# A nanobody against a bacterial TipAS domain protein

The site on this bacterial TipAS antibiotic-recognition domain-containing protein poses a mixed chemical problem. Its helices carry both hydrophobic and charged side chains, while a neighbouring loop exposes prolines and backbone. A binder has to cover the nonpolar surface without stranding polar groups away from water. All structures and binding effects described here are computed, not measured.

Target sequence: MPMAKRRRQPRRPREKSPTVSYTDPQGNVLELRERLSAATIAKIGEPPASHAASLEDAWARREEALFERLAVSWEISGLPLDDQKMLLGRYRMAAPDERAWVRRTIAEHLERHIPELT

Starting nanobody: QVQLVESGGGMVQPGGSLRLSCAASGFTSSITFMSWVRRAPGKGPEWVSTINTRLGPTNYADSVKGRFTISRDNAKNTLYLQMNSLKPEDTALYYCAANRITSSLYHWGQGTQVTVSS

A model of the two together, with the target as the first chain:
């Protein structure tokens, strides 16, 4: 018999999606997904449902949605955070200058890697 | 340095139609969302409709669904609002607004008046 044996292959370990890392002025490192799926891009790109309390509330939810979908890990003072609830919680508690840096970093990331959302 | 100029307002009888335009100029390459917001006499601002200028999806306030259509001519950087089956309660100053997906900062036009009366 030639080499054509049917055999159950071991399951491959899951491959990590590509990411890009960004370092802030304090040396903290934020890791973002390089891309998002077409379905996720479409979802993020939906105009907010808008007769809610205010436009500011709808926009605030979008800012958090971008962080939540993009962030993979955030190393702060040498301590890596990679749990999604912890990441989002840390972002919500971020000081104004930290939040501004993250927002600018996401904007630059989108321009370079996910132009559909710019 | 984004500038928005609305036009196309006027007086119309109930059941009539109007088409509003919003011409965008200046540094418009960063705009992700464009919206119509209206302010009726003695009332606060009410969101009407939003379009994602990159991906195309739209959303509407329940009060205007099926009667109003938001659209954009990408070549002319112009936003439109086609208003059909107009009612007296649609009487308002209609504003064009624009923002980036990563920013809560809105750019606003000066507004155009729509008056629906018998």
């Amino acid at each position: 018999m030639p080499m054509a044996k049917r055999r159950r292959q071991p399951r491959r370990p899951r491959e990590k999606s590509p990411t890009v890392s960004y370092t802030d002025p304090q040396g903290n490192v934020l890791e973002l997904r390089e891309r998002l799926s077409a379905a996720t891009i479409a979802k993020i790109g939906e105009p907010p449902a808008s007769h809610a309390a205010s436009l500011e509330d709808a926009w605030a939810r979008r800012e958090e949605a971008l962080f939540e979908r993009l962030a993979v890990s955030w190393e702060i003072s040498g301590l890596p955070l990679d749990d999604q609830k912890m990441l989002l919680g840390r972002y919500r508690m971020a000081a104004p200058d930290e939040r501004a840096w993250v927002r600018r970093t996401i904007a630059e990331h989108l321009e370079r890697h996910i132009p559909e959302l710019t | 340095q984004v500038q928005l100029v609305e036009s196309g307002g006027g007086m119309v009888q109930p059941g009539g139609s109007l088409r509003l335009s919003c011409a965008a100029s200046g540094f418009t390459s960063s705009i992700t969302f464009m919206s119509w917001v209206r302010r009726a006499p003695g009332k606060g601002p009410e969101w009407v409709s939003t379009i994602n200028t990159r991906l195309g999806p739209t959303n509407y306030a329940d009060s205007v669904k099926g009667r109003f259509t938001i659209s954009r001519d990408n070549a002319k950087n112009t936003l439109y609002l086609q208003m059909n089956s107009l009612k007296p309660e649609d009487t308002a100053l209609y504003y064009c607004a624009a923002n980036r997906i990563t920013s809560s900062l809105y750019h606003w036009g000066q507004g155009t008046q729509v008056t629906v009366s018998s």

Numbering is sequential along each chain, not by an antibody scheme. Each mutant is made from the working design, the best nanobody so far, and compared with it.

## CDR2 and CDR3 across the site

Thr50→Phe/Ser104→Tyr is predicted to impair binding. In the starting design, Thr50 of CDR2 rests on target Pro47, and Ser104 of CDR3 on target Trp59. The mutant has no reliable bound model. Two aromatic rings may crowd these contacts, but their effects cannot be separated.

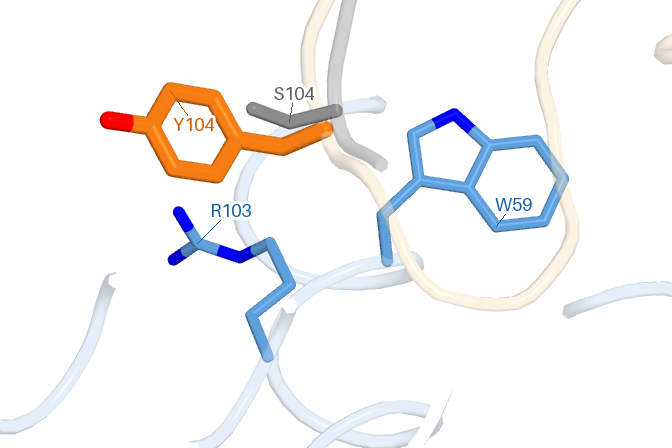
Ser104→Tyr near target Trp59 and Arg103, with the old side chain gray, the new one orange and target residues blue. Here and below, any dashes link polar atoms that lie close in one sampled model; the text goes by what most predictions agree on, which may be fewer bonds.

Ile51→Glu/Arg54→Thr, both in CDR2, is expected to impair binding. Binder Ile51 only grazes target Pro47, while Arg54 lies against target Thr118 and hydrogen-bonds to its backbone. The mutant cannot be placed with confidence, although adding charge at 51 and shortening 54 are both plausible costs.

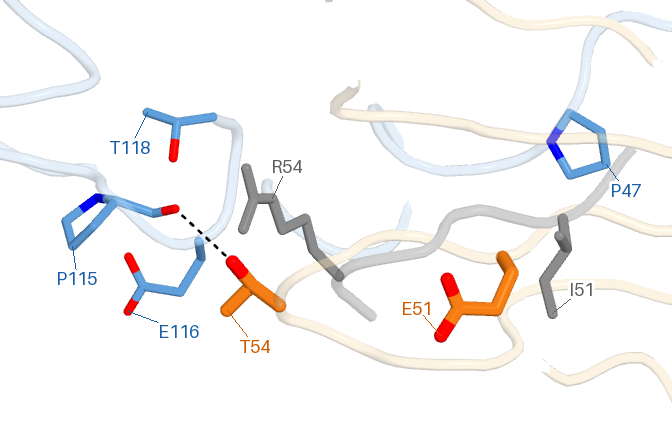
Arg54→Thr and Ile51→Glu with target Pro47, Pro115, Glu116 and Thr118.

Arg100→Ser in CDR3 is predicted to improve binding. It trades a salt bridge with target Glu111 for a glancing contact with target Trp59, and binder Arg54 gains contact with target Glu116. Perhaps accommodating the long arginine costs more than its salt bridge returns. Ser100 enters the working design.

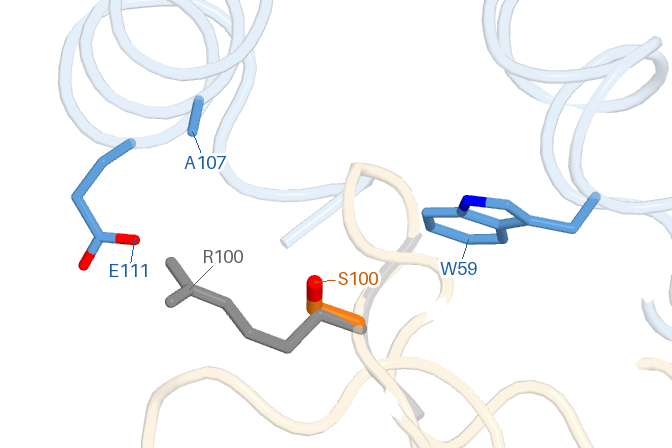
Arg100→Ser with target Trp59, Ala107 and Glu111.

## CDR2 and the target's proline loop

With Ile51→Leu/Leu55→Lys, predicted binding is greatly impaired. Binder Ile51 hardly reaches target Pro47, but binder Leu55 makes a hydrophobic contact with target Ile41. A charged lysine may suit that neighbour poorly, though there is no dependable mutant pose to check.

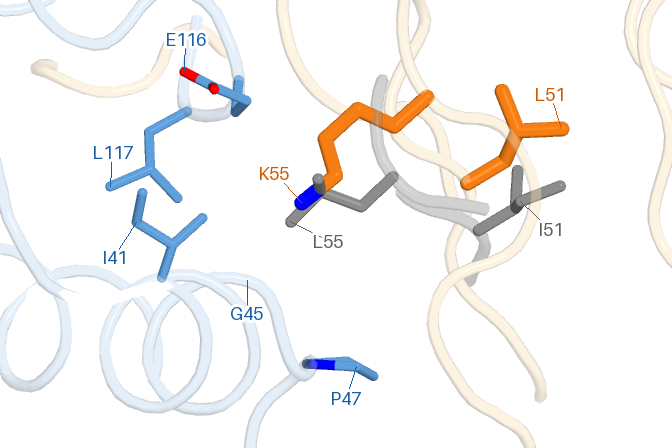
Leu55→Lys and Ile51→Leu with target Ile41, Gly45, Pro47, Glu116 and Leu117.

Thr50→Phe/Thr58→Lys is predicted to impair binding severely. Both threonines face target Pro47, Thr50 closely and Thr58 marginally, and the mutant's placement is uncertain. Phe50 now appears in two unfavorable pairs, which suggests limited room without isolating the cause.

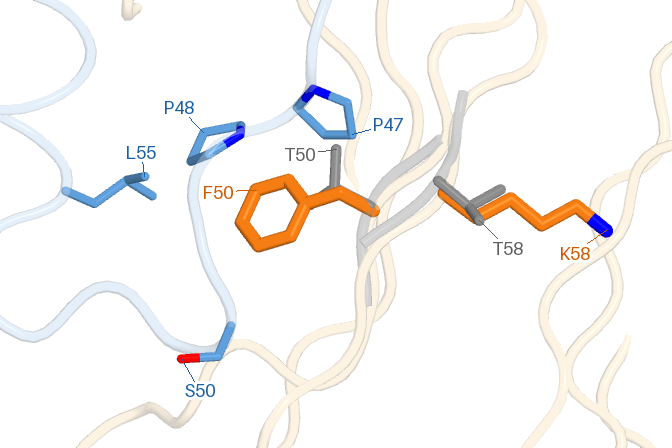
Thr50→Phe and Thr58→Lys with target Pro47, Pro48, Ser50 and Leu55.

For Asn52→Trp/Ser103→Met, the prediction is a large impairment. Binder Asn52 hydrogen-bonds to the backbone of target Gly45, while Ser103 in CDR3 brushes target Trp59. No convincing complex emerges. A bulky indole probably cannot reproduce the small amide's bonding geometry, but methionine may also contribute.

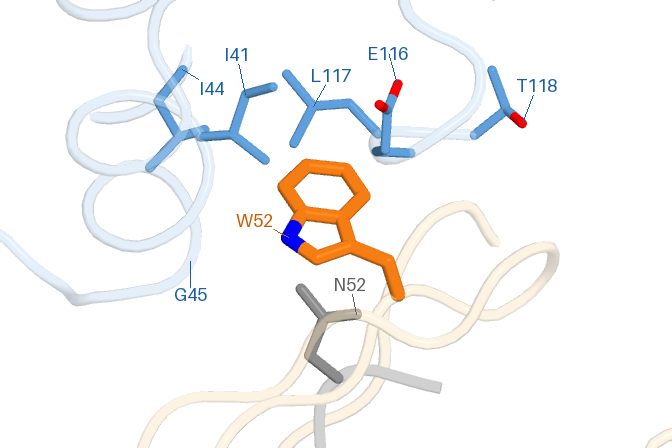
Asn52→Trp among target Ile41, Ile44, Gly45 and Leu117.

Thr50→Asn alone is predicted to impair binding. Asparagine keeps the contact with target Pro47 and adds a hydrogen bond to the backbone of target Pro48, while binder Asn59 gains one to the Pro47 backbone. These contacts do not explain the loss, though burying an amide can cost more than its bonds repay.

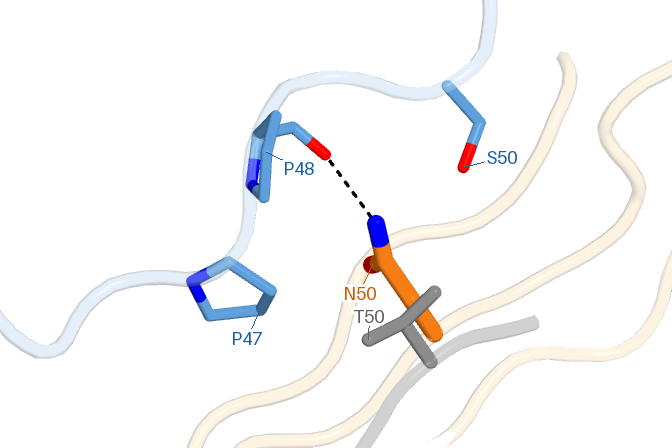
Thr50→Asn beside target Pro47, Pro48 and Ser50.

## The target's C-terminal region and Trp59

Ser30→Arg/Arg54→Lys is expected to improve binding. In CDR1, Ser30 has no stable partner, whereas Arg30 lies against target Glu111 and forms a salt bridge. Lys54 keeps the hydrogen bond to the backbone of target Thr118 but gives up packing against it and target Glu116. Binder Thr32 also bonds to that backbone, and binder Ile101 meets target Ile44. The new charge pair is a plausible but unisolated cause. Both replacements are kept.

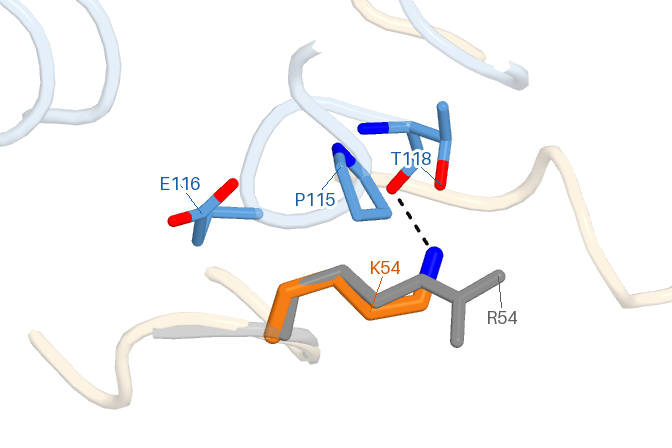
Arg54→Lys beside target Pro115, Glu116 and Thr118.

Ser104→Arg impairs predicted binding. Both side chains lie against target Trp59, so the contacts offer no clear reason. The added bulk or charge may be poorly tolerated here.

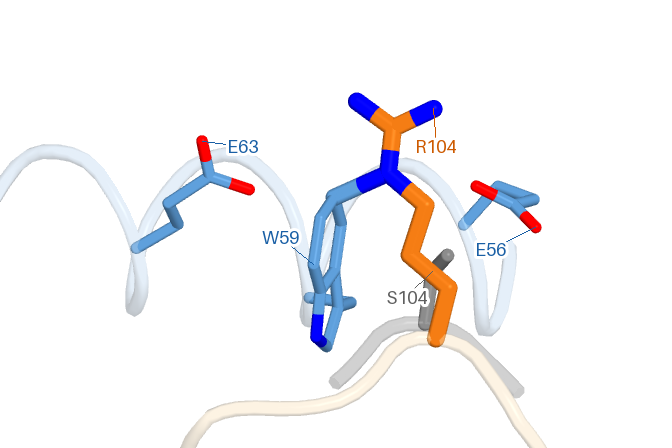
Ser104→Arg with target Glu56, Trp59 and Glu63.

The pair Ile31→Pro/Ser104→Arg is predicted to impair binding. Arg104 stays on target Trp59 and forms a salt bridge with target Glu56, but approaches the like charge of target Arg103. In CDR1, position 31 loses its faint contact with target Thr118, and Arg30 loses its bridge to target Glu111. A new contact between binder Ile101 and target Thr118 apparently does not compensate.

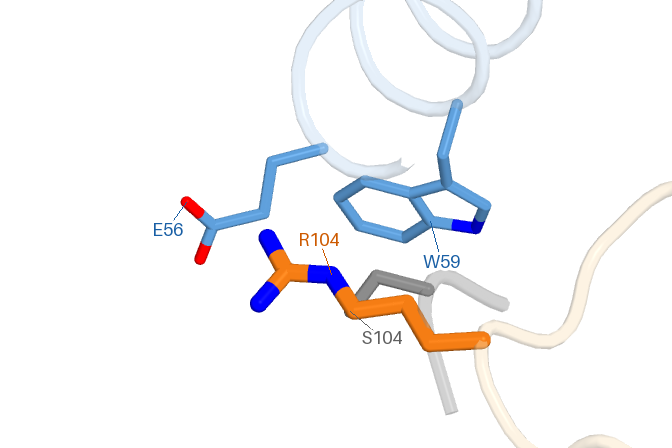
Ser104→Arg with target Glu56 and Trp59.

Modelled binding is impaired by Ile31→Pro/Thr32→Ser. Ser32 retains the hydrogen bond to the backbone of target Thr118 but lacks threonine's packing there, and Pro31 has no lasting partner. Binder Asn59 gains a bond to the target Pro47 backbone, while framework Trp47 leaves target Ser50. The salt bridge from binder Arg30 disappears in both Pro31 mutants, suggesting that proline reshapes CDR1.

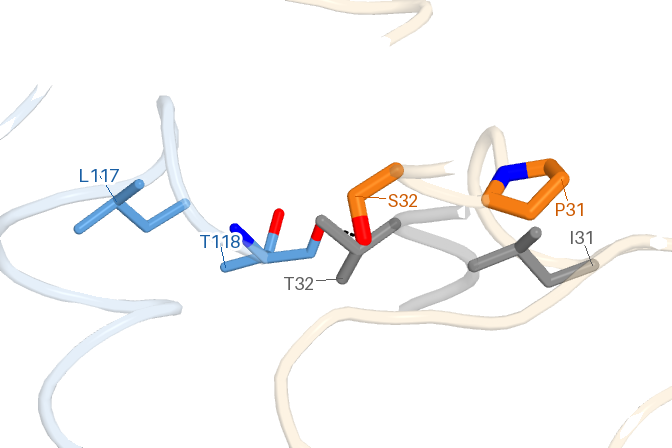
Thr32→Ser and Ile31→Pro near target Leu117 and Thr118.

## The centre of the interface and its rim

Phe33→His/Thr102→Asp is predicted to impair binding greatly. Phe33 in CDR1 spans target Gly45, Pro47 and Arg62, and Thr102 in CDR3 sits against target Ala107. The mutant has no trustworthy pose. Both replacements add polarity at packing contacts, which may make burial costly.

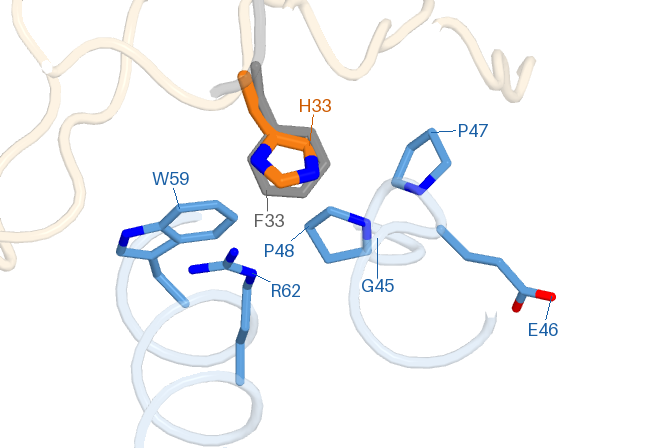
Phe33→His with target Gly45, Pro47, Trp59 and Arg62.

Phe33→Thr/Asn99→Gln also greatly impairs predicted binding, and its placement is unresolved. Threonine is probably too short to cover the ring's footprint. Lengthening CDR3 Asn99, which only skims target Trp59, has an unknown share in the result.

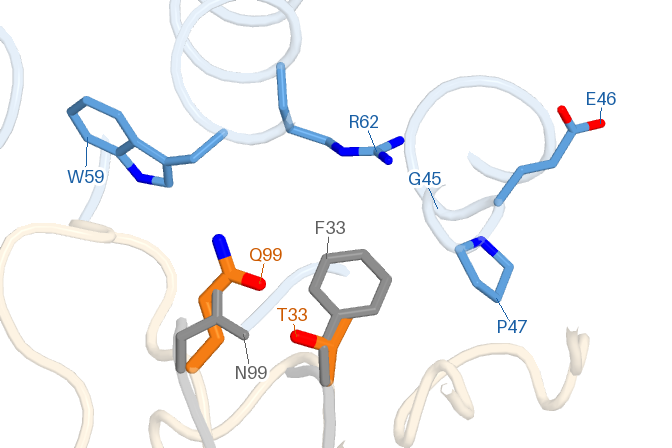
Phe33→Thr and Asn99→Gln, laid onto the earlier design's pose, with target Gly45, Pro47, Trp59 and Arg62.

Ile31→Leu/Phe33→Leu is expected to impair binding sharply. Leu33 loses target Gly45 and Pro47 and scarcely reaches target Arg62, while Leu31 makes no steady contact. Binder Thr32 loses its packing on target Thr118, binder Lys54 its hydrogen bond there, and binder Leu55 its contact with target Ile41. Hydrophobicity alone seems insufficient at 33.

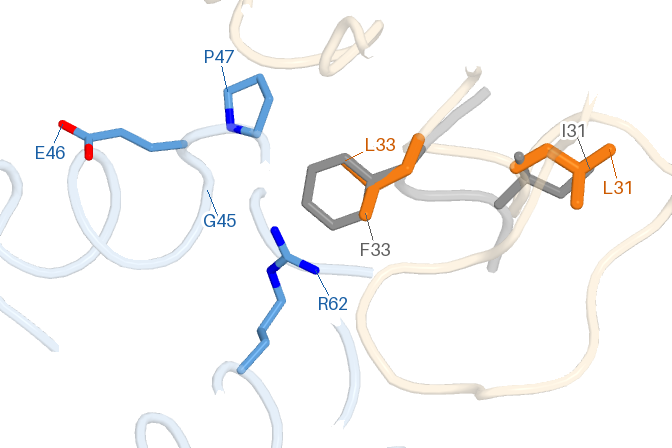
Phe33→Leu and Ile31→Leu with target Gly45, Glu46, Pro47 and Arg62.

For Ser100→Tyr/Ser104→Asp, computed binding is heavily impaired. Both serines touch target Trp59, Ser100 only lightly. Tyr100 finds no stable partner, and Asp104 turns to target Arg103 to form a salt bridge. Binder Thr32 loses both its hydrogen bond and its packing at target Thr118. The new charge pair apparently cannot offset these losses.

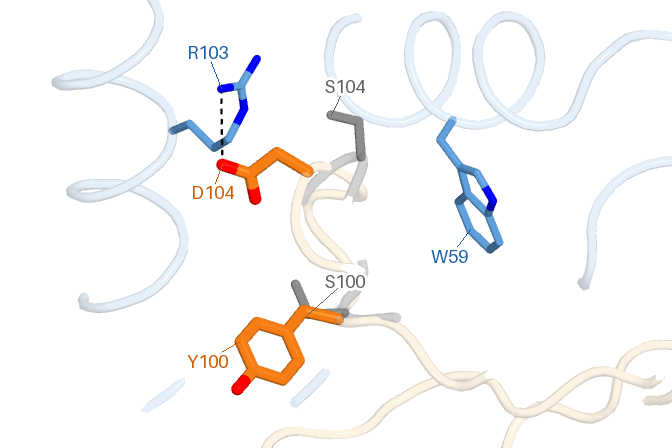
Ser104→Asp and Ser100→Tyr with target Trp59 and Arg103.

Asn52→His/Ser104→Val is predicted to impair binding severely, with no reliable complex. Histidine may disrupt the hydrogen bond to the backbone of target Gly45, and branched valine may fit target Trp59 less well than serine. Either could be responsible.

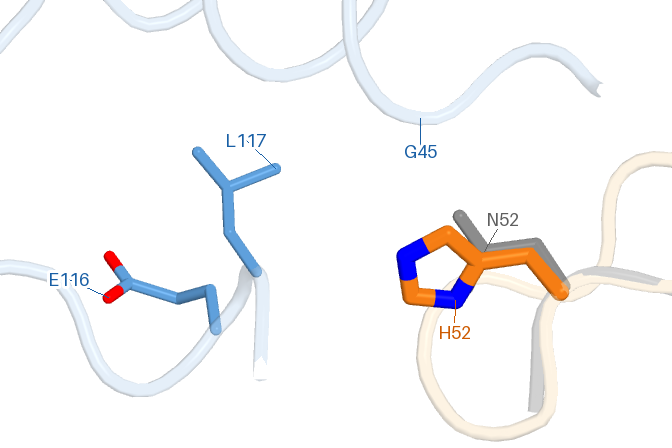
Asn52→His near target Gly45, Glu116 and Leu117.

Arg30→Ile/Phe33→Ser strongly impairs modelled binding. Isoleucine cannot form the salt bridge with target Glu111, and serine has no ring to lay across target Gly45, Pro47 and Arg62. Losing both CDR1 contacts is a likely cause, although the mutant's pose is uncertain.

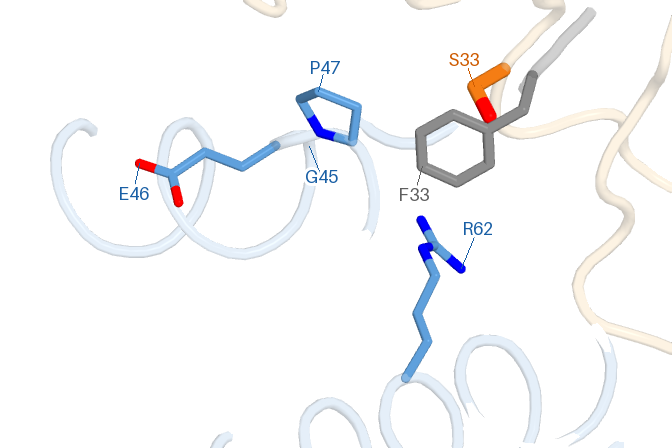
Phe33→Ser with target Gly45, Glu46, Pro47 and Arg62.

Thr53→Leu/Tyr106→Lys is predicted to improve binding. CDR2 position 53 has no steady target contact before or after, and CDR3 Lys106 gives up tyrosine's contact with target Leu55. Elsewhere, binder Leu105 gains target Trp59, binder Ile101 exchanges target Ile44 for Leu110, and binder Asn59 bonds to the target Pro47 backbone. Binder Thr32 and Leu55 lose packing on target Thr118 and Ile41, respectively. The benefit may be indirect, through resettling of the loops. Both replacements join the working design.

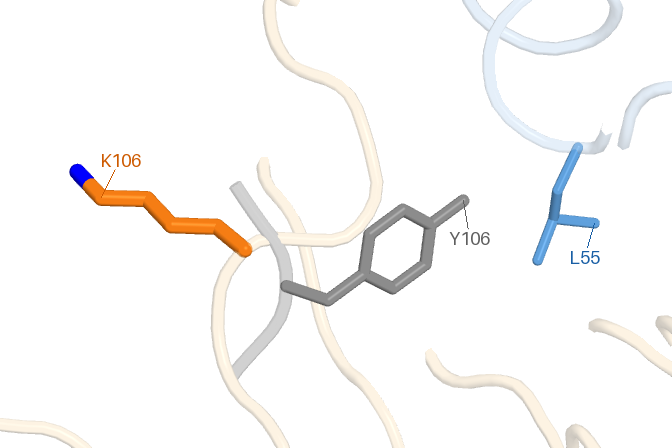
Tyr106→Lys beside target Leu55.

With Phe33→Tyr/Asn59→Gln, binding is predicted to improve. Tyr33 retains the ring's contacts with target Gly45, Pro47 and Trp59, loses target Arg62, and adds a hydrogen bond to the Gly45 backbone. In CDR2, Gln59 stays on target Pro47, trading the backbone bond for contact with target Ala49. Framework Trp47 loses target Ser50. A ring that also offers a hydroxyl plausibly suits this exposed backbone, but the two replacements are not tested apart. Both are kept.

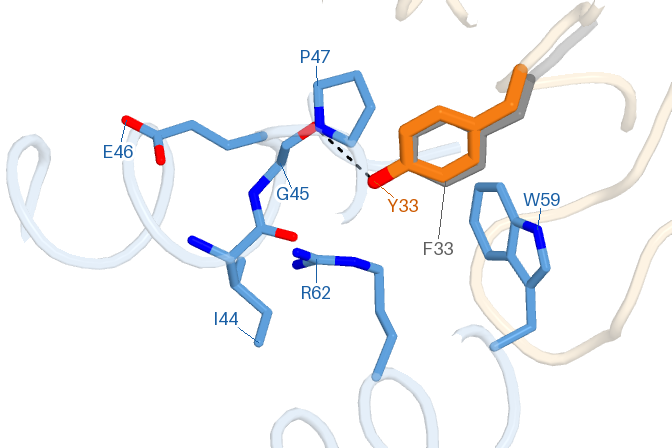
Phe33→Tyr with target Gly45, Pro47, Trp59 and Arg62.

## The whole interface

The best design overall carries Ser30→Arg/Phe33→Tyr/Thr53→Leu/Arg54→Lys/Asn59→Gln/Arg100→Ser/Tyr106→Lys. It is predicted to bind far better than the start, and its interface is modelled with confidence.

Final sequence: QVQLVESGGGMVQPGGSLRLSCAASGFTSRITYMSWVRRAPGKGPEWVSTINLKLGPTQYADSVKGRFTISRDNAKNTLYLQMNSLKPEDTALYYCAANSITSSLKHWGQGTQVTVSS

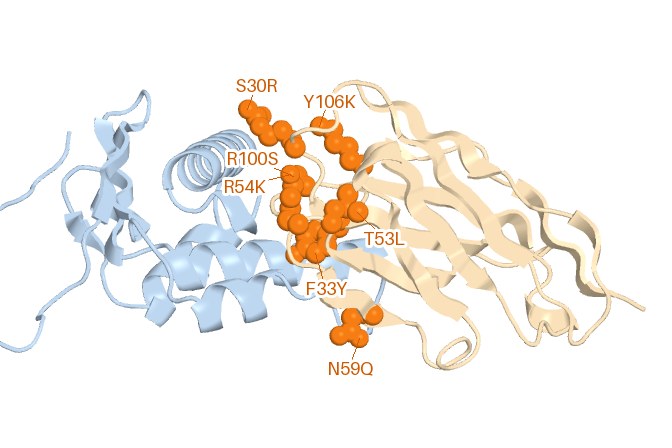
The final complex, with the target pale blue, the binder pale orange and side chains that differ from the start as orange spheres.

Along the target loop around Pro47, the predictions favor a six-membered aromatic ring at binder position 33, with Tyr33 and Asn52 both bonding to the backbone of target Gly45. Binder Thr50, Pro57 and Gln59 surround the proline. Binder Asn99, Ser104 and Leu105 cover target Trp59, and framework Val37 and Trp47 cover target Leu55. Toward the target's C-terminus, binder Ile101 meets target Leu117, binder Thr102 holds target Arg103 and Ile106, and the favored partner for target Glu111 is an arginine at 30, with a small serine at 100.

The predictions disfavor Asn50 and Arg104 as single replacements. Evidence from pairs also argues against smaller side chains at 33, rings at 50 or 52, proline at 31 and other larger residues at 104. An extra hydrogen bond or salt bridge is not enough to improve predicted binding, so each is best weighed against the packing it may disturb.